The binder covered a patch of a BLUF domain-containing protein from Comamonas where a helix, strands and loops came together. The middle of this patch was largely hydrophobic, and its rim carried several acidic side chains and a lysine.

Target sequence: MPQKLQCCLYHSELDPEALVVCVPDILKEARRFNKAHQITGLLMFDGHRFAQYIEGPPDIVELLIDKLYNDPRHANFTQQYNALRTCDRLFPSWSMAYVLLEGDNPLRVITSLRGDLAMKKLEKMVPDLNFD

Starting binder sequence: DDDDDDEDDRPNFSEKEWAEFRALARKVFRRSAARIKRIKREKGFTKEAYAQARRVLILFRVRIGLEAQKKFDKKVSKKTAKKLAKEFWAELQ

In silico complex, binder last:
């Protein structure tokens, strides 16, 4: 059954002063918080840039976005999509799915898009991702 | 076997856990090293090649950190990850 979900897509970069080991901590923290608050999503990381999608209750997603914006472990936080939708979850079984992307600038296209175009690109990418 | 002379993250792992983690990390590193060698072949010793190789090593450290967390509920320090990368690189030469 479709439900009201706040859906948010954003990207950011690893802060040069942040320790690389903080990426596992970020994922662990996200999974704990998301599971407790009915949030699902995807984290993509290419060794420099993050792209992340979250979906869940509007008031909790808004709170999480504020925390992410103020998190010193990343920089250049850029919101690409943020809308309240009546829809099924894109990641119904994943408090936070993740994928580590290799190759030359693998996040170039998705991070260049905004609004509905960004969301459509994400939906097209998902079937081809080998995430955990 | 964790004396005062052990200066890495090993005291946080049992002897069996450490052996299993090192074997896993070595396997992950082989793939990382192959990718770095490919980058150097394709792009030479350019600024772009160096930056891309650096991303590969960052992803290596993230992968082994995630595996340590998943399998052993342990953290892997930057120092330990760099030490292992250095060791495993030497093994491949």
């Amino acid at each position: 059954m479709p439900q009201k979900l706040q859906c948010c897509l954003y990207h950011s970069e690893l802060d040069p002063e942040a320790l690389v080991v903080c990426v596992p901590d970020i994922l662990k923290e996200a999974r704990r918080f998301n599971k407790a608050h009915q949030i699902t999503g995807l984290l993509m990381f290419d060794g420099h840039r993050f792209a992340q999608y979250i979906e869940g209750p509007p008031d909790i997603v808004e709170l999480l976005i504020d925390k992410l914006y103020n998190d010193p472990r990343h920089a250049n936080f850029t919101q690409q999509y943020n809308a309240l939708r009546t829809c099924d979850r894109l990641f119904p079984s994943w408090s936070m799915a993740y994928v580590l992307l290799e190759g030359d600038n693998p996040l170039r296209v998705i991070t260049s898009l905004r609004g509905d175009l960004a969301m459509k690109k994400l939906e097209k990418m998902v079937p081809d991702l080998n995430f955990d | 076997d964790d004396d005062d002379d052990d200066e890495d993250d090993r005291p946080n792992f049992s002897e069996k856990e450490w052996a299993e983690f090192r074997a896993l990390a070595r396997k992950v590193f082989r793939r990382s090293a192959a990718r770095i060698k490919r980058i150097k072949r394709e792009k030479g010793f350019t600024k772009e090649a160096y930056a891309q190789a650096r991303r590969v090593l960052i992803l290596f450290r993230v992968r082994i950190g995630l595996e340590a967390q998943k399998k052993f509920d342990k953290k892997v320090s930057k120092k330990t990850a760099k030490k292992l990368a250095k060791e495993f690189w030497a093994e491949l030469q």

The binder's third helix lay across target V20, V23, P24, F45, Y98 and L100. Its charged residues reached target E102 and D104 on one side and D25 and K28 on the other. All structures and binding effects described here were computed, and none was measured. Each variant was made by mutating the incumbent, the best binder up to that point, and was compared with it.

## Variant 1: Q52→F/L59→Y

Both mutations lay in the binder's third helix, where Q52 grazed target G103 and D104, and L59 rested against target F45, D46, G47 and L100. The binder bearing Q52→F/L59→Y was predicted to engage the target far less tightly than the incumbent did. No reliable complex emerged. The aromatic rings may have been too bulky to fit, though neither was tested alone.

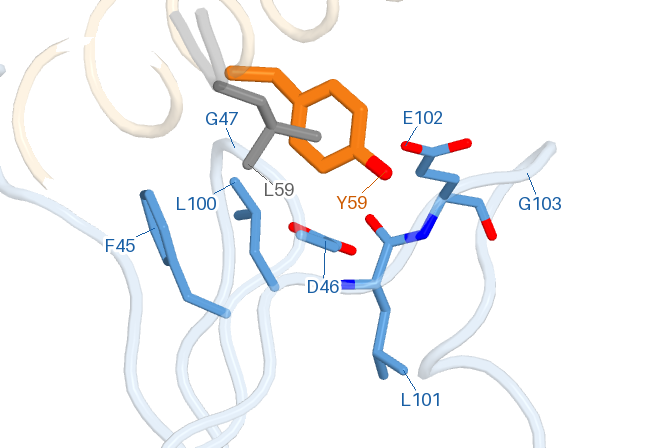
L59→Y near target F45, D46, G47 and L100, with the old side chain gray, the new one orange and the target's residues blue. Throughout, dashed lines are the polar contacts of just the one model drawn; only those that persist from model to model count as bonds in the text.

## Variant 2: K43→G/L59→P

Binder K43, in the second helix, formed a salt bridge with target D104, while L59 covered the site between target F45 and L100. Given K43→G/L59→P, predicted binding dropped steeply, and the binder could not be placed with confidence. Proline lacks the backbone NH needed within a helix and glycine makes one floppier, so the pair probably cost structure as well as contacts.

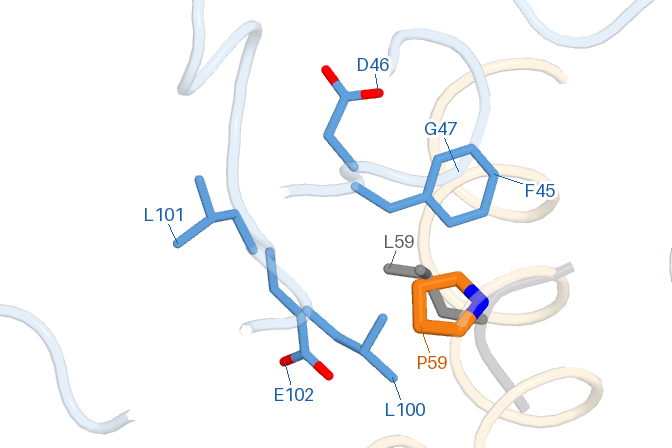
L59→P, with the variant laid onto the earlier design's pose, near target F45, G47 and L100.

## Variant 3: R35→K/Q69→E

Binder R35, in the second helix, lay against target E102 and paired with its charge. Q69, in the third, hydrogen-bonded to the backbone of target P24 and leaned on K28. Against the incumbent, the R35→K/Q69→E variant was predicted to bind more weakly.

K35 kept the E102 contacts. E69 gained a salt bridge with target K28 but lost the backbone bond and sat near the like charge of target D25. Glutamate lacks glutamine's hydrogen-bond donor, making it the likelier cause.

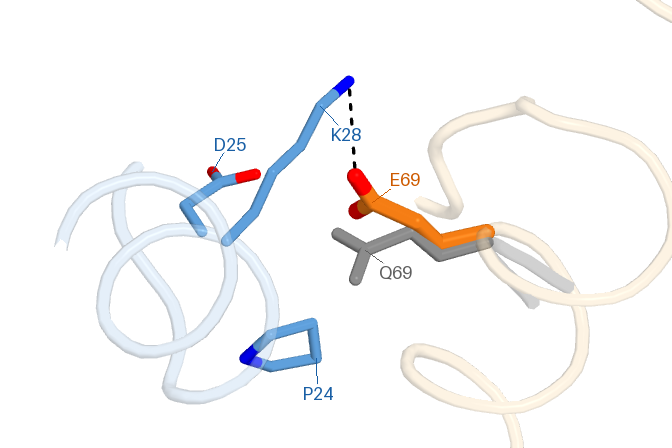
Q69→E beside target P24, D25 and K28.

## Variant 4: R55→V/L59→A

Binder R55 hydrogen-bonded to the backbone of target D46 and G103, one helical turn from where L59 met target F45 and L100. Introduced together, R55→V/L59→A were a large setback for predicted binding. The model found no dependable arrangement of the chains. Valine's side chain cannot make hydrogen bonds, and alanine probably left a hollow where leucine had been.

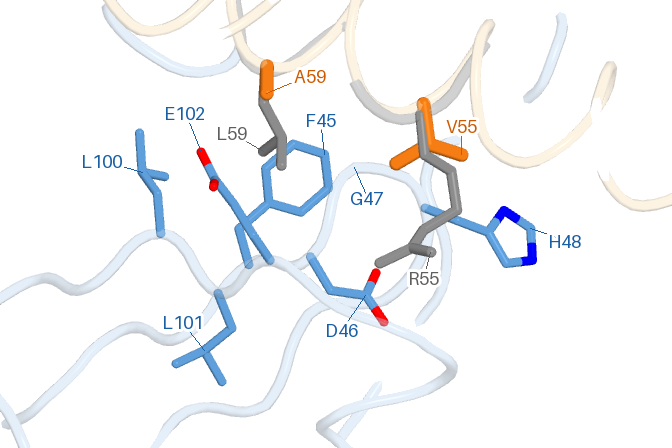
R55→V/L59→A, with the variant laid onto the earlier design's pose, near target F45, D46, G47 and L100.

## Variant 5: K75→R/K78→Q

Binder K75, in a loop, formed a salt bridge with target D25, and K78, in the fourth helix, only brushed target L19 and V21. The binder bearing K75→R/K78→Q was predicted to engage the target more tightly than the incumbent did, and took its place.

R75 kept the salt bridge. Q78 settled against L19 and V21 and hydrogen-bonded to the backbone of target V20, although binder R55 lost its bond to target G103. A neutral amide plausibly suited this hydrophobic edge better than a charge, but arginine may also have contributed.

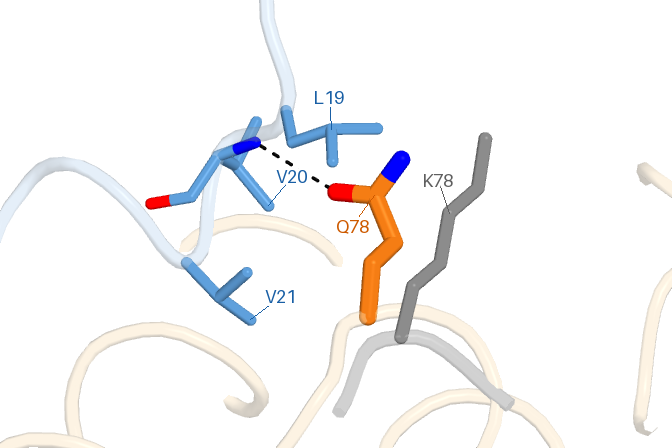
K78→Q beside target L19, V20 and V21.

## Variant 6: F45→Y/K71→R

The binder's own F45, in a loop, and its K71, in the third helix, had no lasting contact with the target. With F45→Y/K71→R, predicted binding stayed about level, and the incumbent was retained. Neither new side chain made steady contact either, so these conservative mutations apparently gave the interface nothing to respond to.

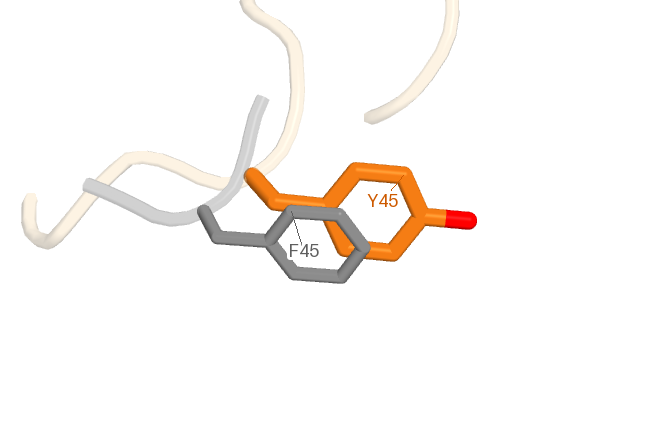
Binder F45→Y, with no target residue close enough to be drawn.

## Variant 7: V76→G/K79→E

Binder V76, in a loop, skimmed target V21, while K79, in the fourth helix, made no regular contact. Compared with the incumbent, the V76→G/K79→E variant came out as the weaker predicted binder.

G76 still skimmed V21, E79 stayed clear, and binder R55 even gained backbone bonds to target D46 and G103. The contacts did not explain the loss. A looser loop or added negative charge facing an acidic target might have been responsible.

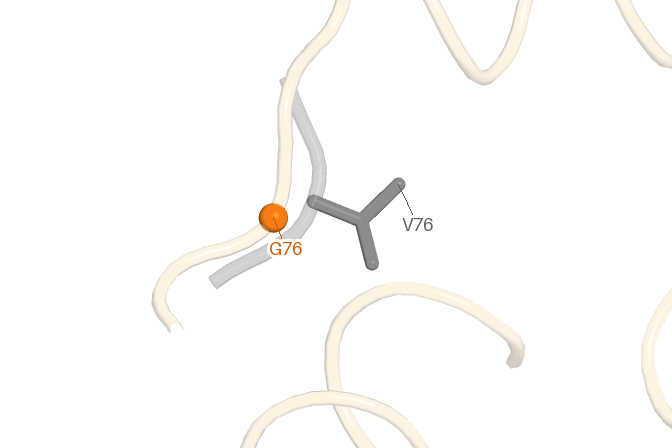
V76→G, with no target residue near enough to be shown.

## Variant 8: V62→L/L66→Y

In the binder's third helix, V62 sat against target V23, F45 and L100, and L66 against target P24 and Y98. The V62→L/L66→Y pair dealt predicted binding a severe setback and left no trustworthy pose. Enlarging neighboring side chains in the middle of the interface may have held the helix off the target.

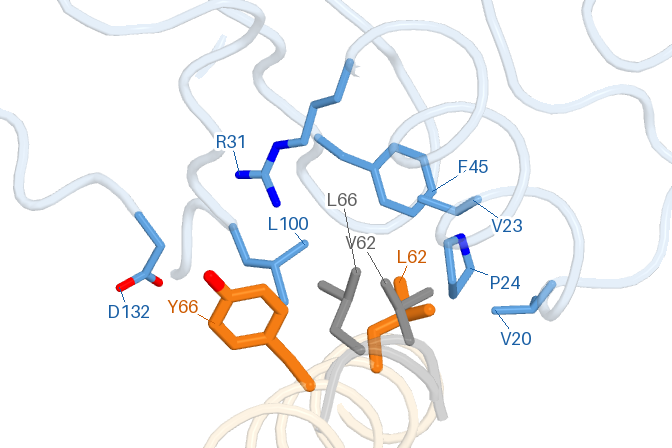
V62→L/L66→Y among target V23, P24, F45 and L100.

## Variant 9: L59→K/L66→M

These binder leucines lay along one helical face, L59 on target F45, D46, G47 and L100, and L66 on target P24 and Y98. Carrying L59→K/L66→M, the binder was expected to hold the target far less tightly than the incumbent did.

M66 kept its partners and added target L27. K59 hydrogen-bonded to the backbone of target L101 but no longer touched F45, and binder V62 lost target L100. The new bond probably could not repay the cost of weaker packing and a charge in a hydrophobic site.

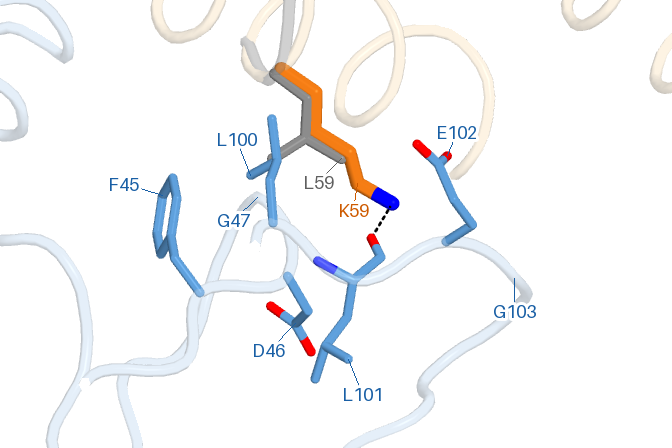
L59→K near target F45, G47, L100 and L101.

## Variant 10: K43→Q/R75→K

Binder K43 and R75 formed salt bridges at opposite rims, with target D104 and D25 respectively. Given K43→Q/R75→K, computed binding fell.

K75 still paired with D25, but Q43 had no steady partner. Elsewhere, binder I58 traded target F45 for P16, R55 left target G47, and Q78 reached target E17. Losing the D104 bridge was a plausible cause, though giving up arginine at 75 could also have mattered.

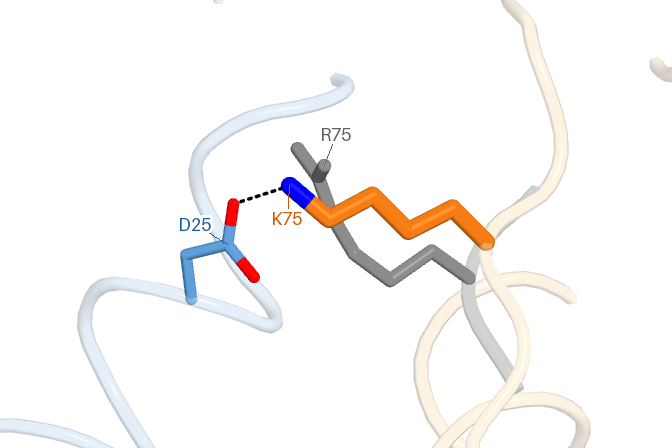
R75→K beside target D25.

## Variant 11: Q52→E/L59→F

Binder Q52 lay just within reach of target G103 and D104, and L59 nestled against target F45, D46, G47 and L100. Set against the incumbent, the Q52→E/L59→F variant was predicted to bind much more weakly. Its placement was too uncertain to yield contacts. Glutamate may have been repelled by D104, and phenylalanine, like tyrosine earlier, may have overfilled the leucine's site.

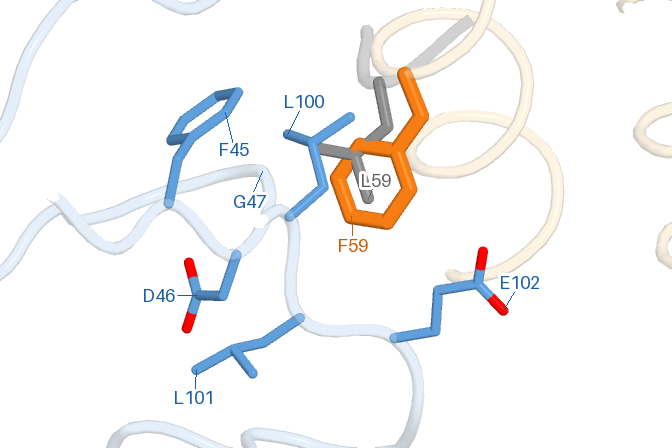
L59→F near target F45, D46, G47 and L100.

## Variant 12: L59→F/Q69→A

Binder L59 covered target F45 through G47 and L100, while Q69 bonded to the backbone of target P24 and lay against P24 and K28. In this binder, L59→F/Q69→A amounted to a major setback for modelled binding.

F59 lay on target L100, L101 and E102, away from F45, and A69 merely rested on P24. Binder R63 switched its salt bridge from target E102 to D132, and K43 lost target D104. These shifts suggested that the ring did not fit, with the missing backbone bond perhaps adding to the loss.

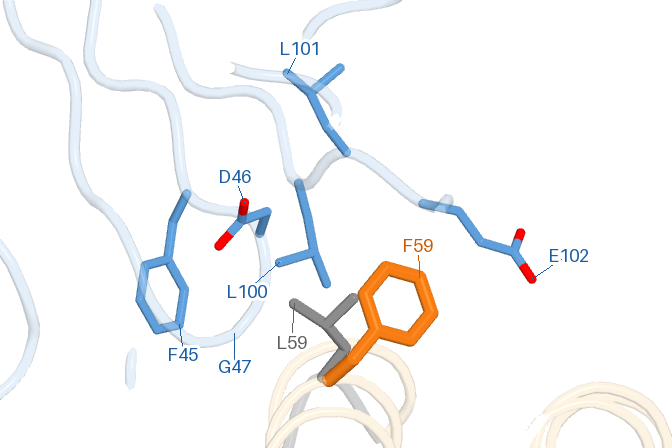
L59→F with target F45, L100, L101 and E102.

## Variant 13: L66→A/D73→S

Binder L66 pressed on target P24 and Y98, and D73, in a loop, formed a salt bridge with target K28. The binder with L66→A/D73→S was predicted to engage the target much less tightly than the incumbent did. No convincing bound structure was obtained. Trimming the leucine presumably removed hydrophobic packing, while serine gave up the charge pair.

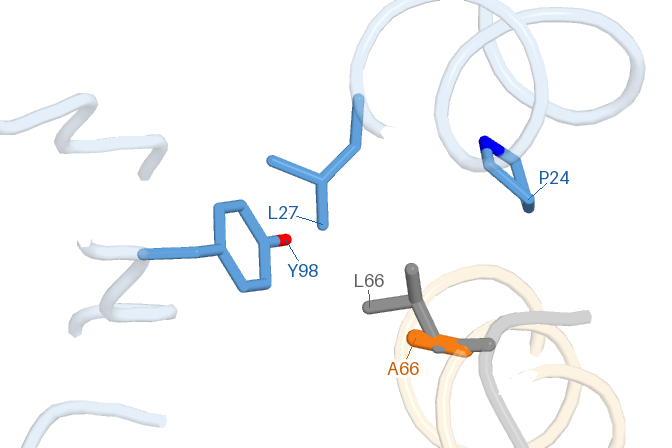
L66→A near target P24, L27 and Y98.

## Variant 14: R61→K/D73→G

Binder R61, in the third helix, lay against target V20, and D73 paired with target K28. With R61→K/D73→G, predicted binding rose, and this variant became the incumbent.

K61 still lay on V20, G73 had no steady contact, and binder Q52 now rested on target D104. The contacts offered no clear reason for the gain, although glycine may have eased the loop's turn. The K28 salt bridge was evidently dispensable here, which pointed to L66→A as the likelier problem in variant 13.

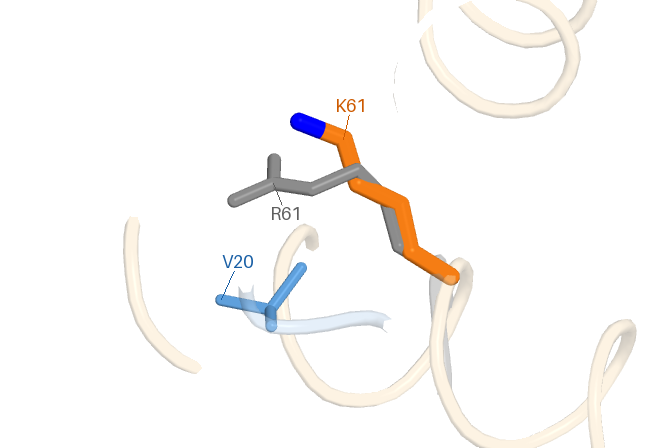
R61→K beside target V20.

## Variant 15: I58→T/K61→M

In the binder's third helix, I58 touched target V20, F45 and G47, and K61 touched V20. The I58→T/K61→M variant and the incumbent were predicted to bind about equally, so the incumbent stayed.

Both new residues kept the same partners, and binder Q78 added packing on V20. Threonine branches like isoleucine, and methionine offers a flexible chain like lysine's, so shape may have counted for more than polarity here.

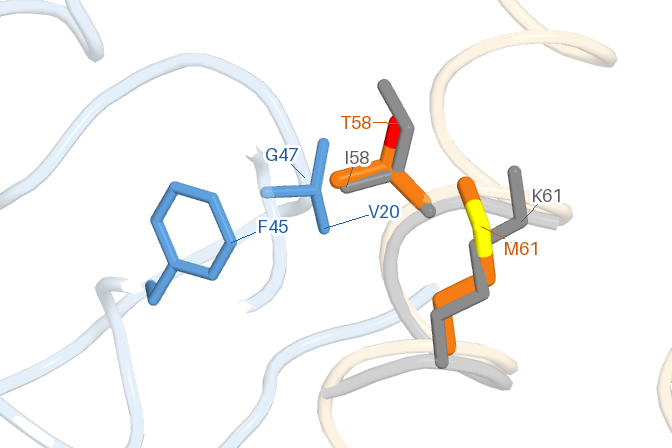
I58→T/K61→M beside target V20, F45 and G47.

## Variant 16: Q69→E/Q78→K

These binder glutamines hydrogen-bonded to the target backbone, Q69 at P24 and Q78 at V20. Q69 also leaned on target K28, and Q78 on target L19 and V21. Together, Q69→E/Q78→K were a setback for predicted binding.

Both backbone bonds disappeared. E69 formed a salt bridge with K28, K78 only grazed L19 and V21, and binder E48 sat near the like charge of target D104. Read alongside variants 3 and 5, this suggested that neutral amides served better than charges at these positions.

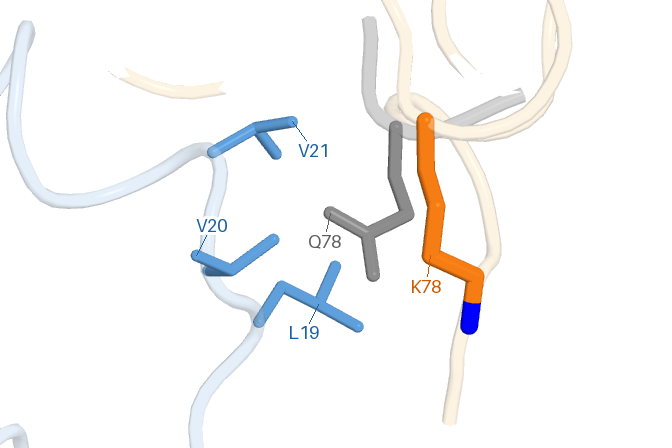
Q78→K beside target L19, V20 and V21.

## Variant 17: Y50→K/I58→T

Both positions belonged to the binder's third helix, where Y50 had no persistent target contact and I58 met target V20, F45 and G47. The binder bearing Y50→K/I58→T was predicted to engage the target about as tightly as the incumbent did, and was not carried forward. K50 stayed out of the interface and T58 kept isoleucine's partners, again suggesting that a smaller branched side chain sufficed.

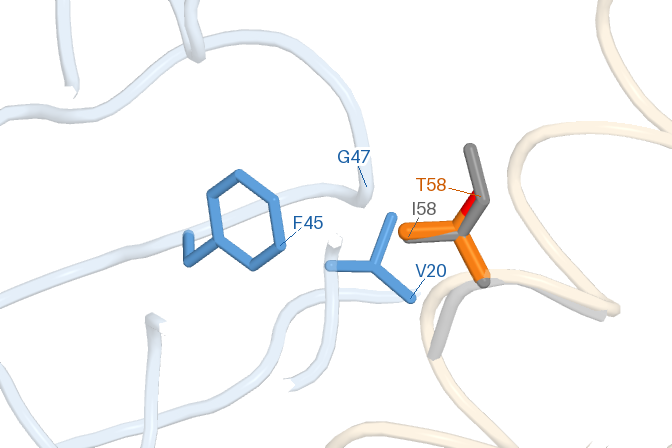
I58→T beside target V20, F45 and G47.

## What this target wanted

The best design was variant 14, which differed from the start by R61→K/D73→G/K75→R/K78→Q. It had a confidently modelled interface and was predicted to bind better than the starting binder.

Final binder sequence: DDDDDDEDDRPNFSEKEWAEFRALARKVFRRSAARIKRIKREKGFTKEAYAQARRVLILFKVRIGLEAQKKFGKRVSQKTAKKLAKEFWAELQ

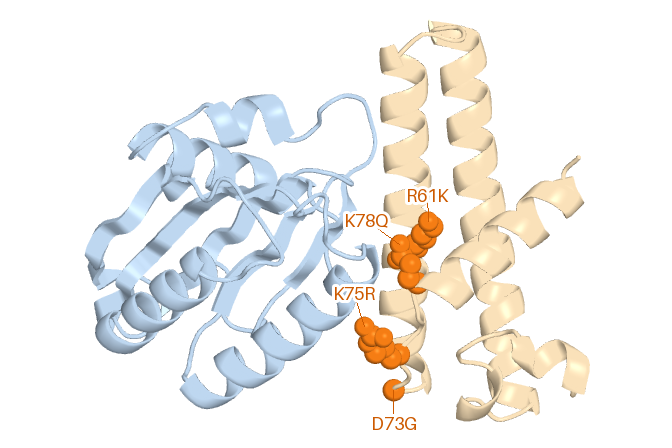
The whole final complex, with the target pale blue, the binder pale orange and the side chains that differ from the start as orange spheres.

Because mutations came in pairs, the preferences of single positions remained inferences. The predictions favored a closely fitted aliphatic center, with binder L59 on target F45, G47 and L100, V62 on target V23, F45 and L100, and L66 on target P24, L27, Y98 and L100. Every variant that altered these binder residues fared far worse. Beside them, binder position 58 accepted isoleucine or threonine, and 61 accepted lysine or methionine against target V20.

At the rim, the predictions favored glutamines at binder 69 and 78 to hydrogen-bond to the target backbone at P24 and V20. The best design also kept positive charges facing the target's acids: binder R35 and R63 at E102, K43 at D104, and R75 at D25. The predictions argued against aromatic, charged, very small or helix-breaking residues in the center, and against trading a backbone hydrogen bond for a salt bridge with target K28.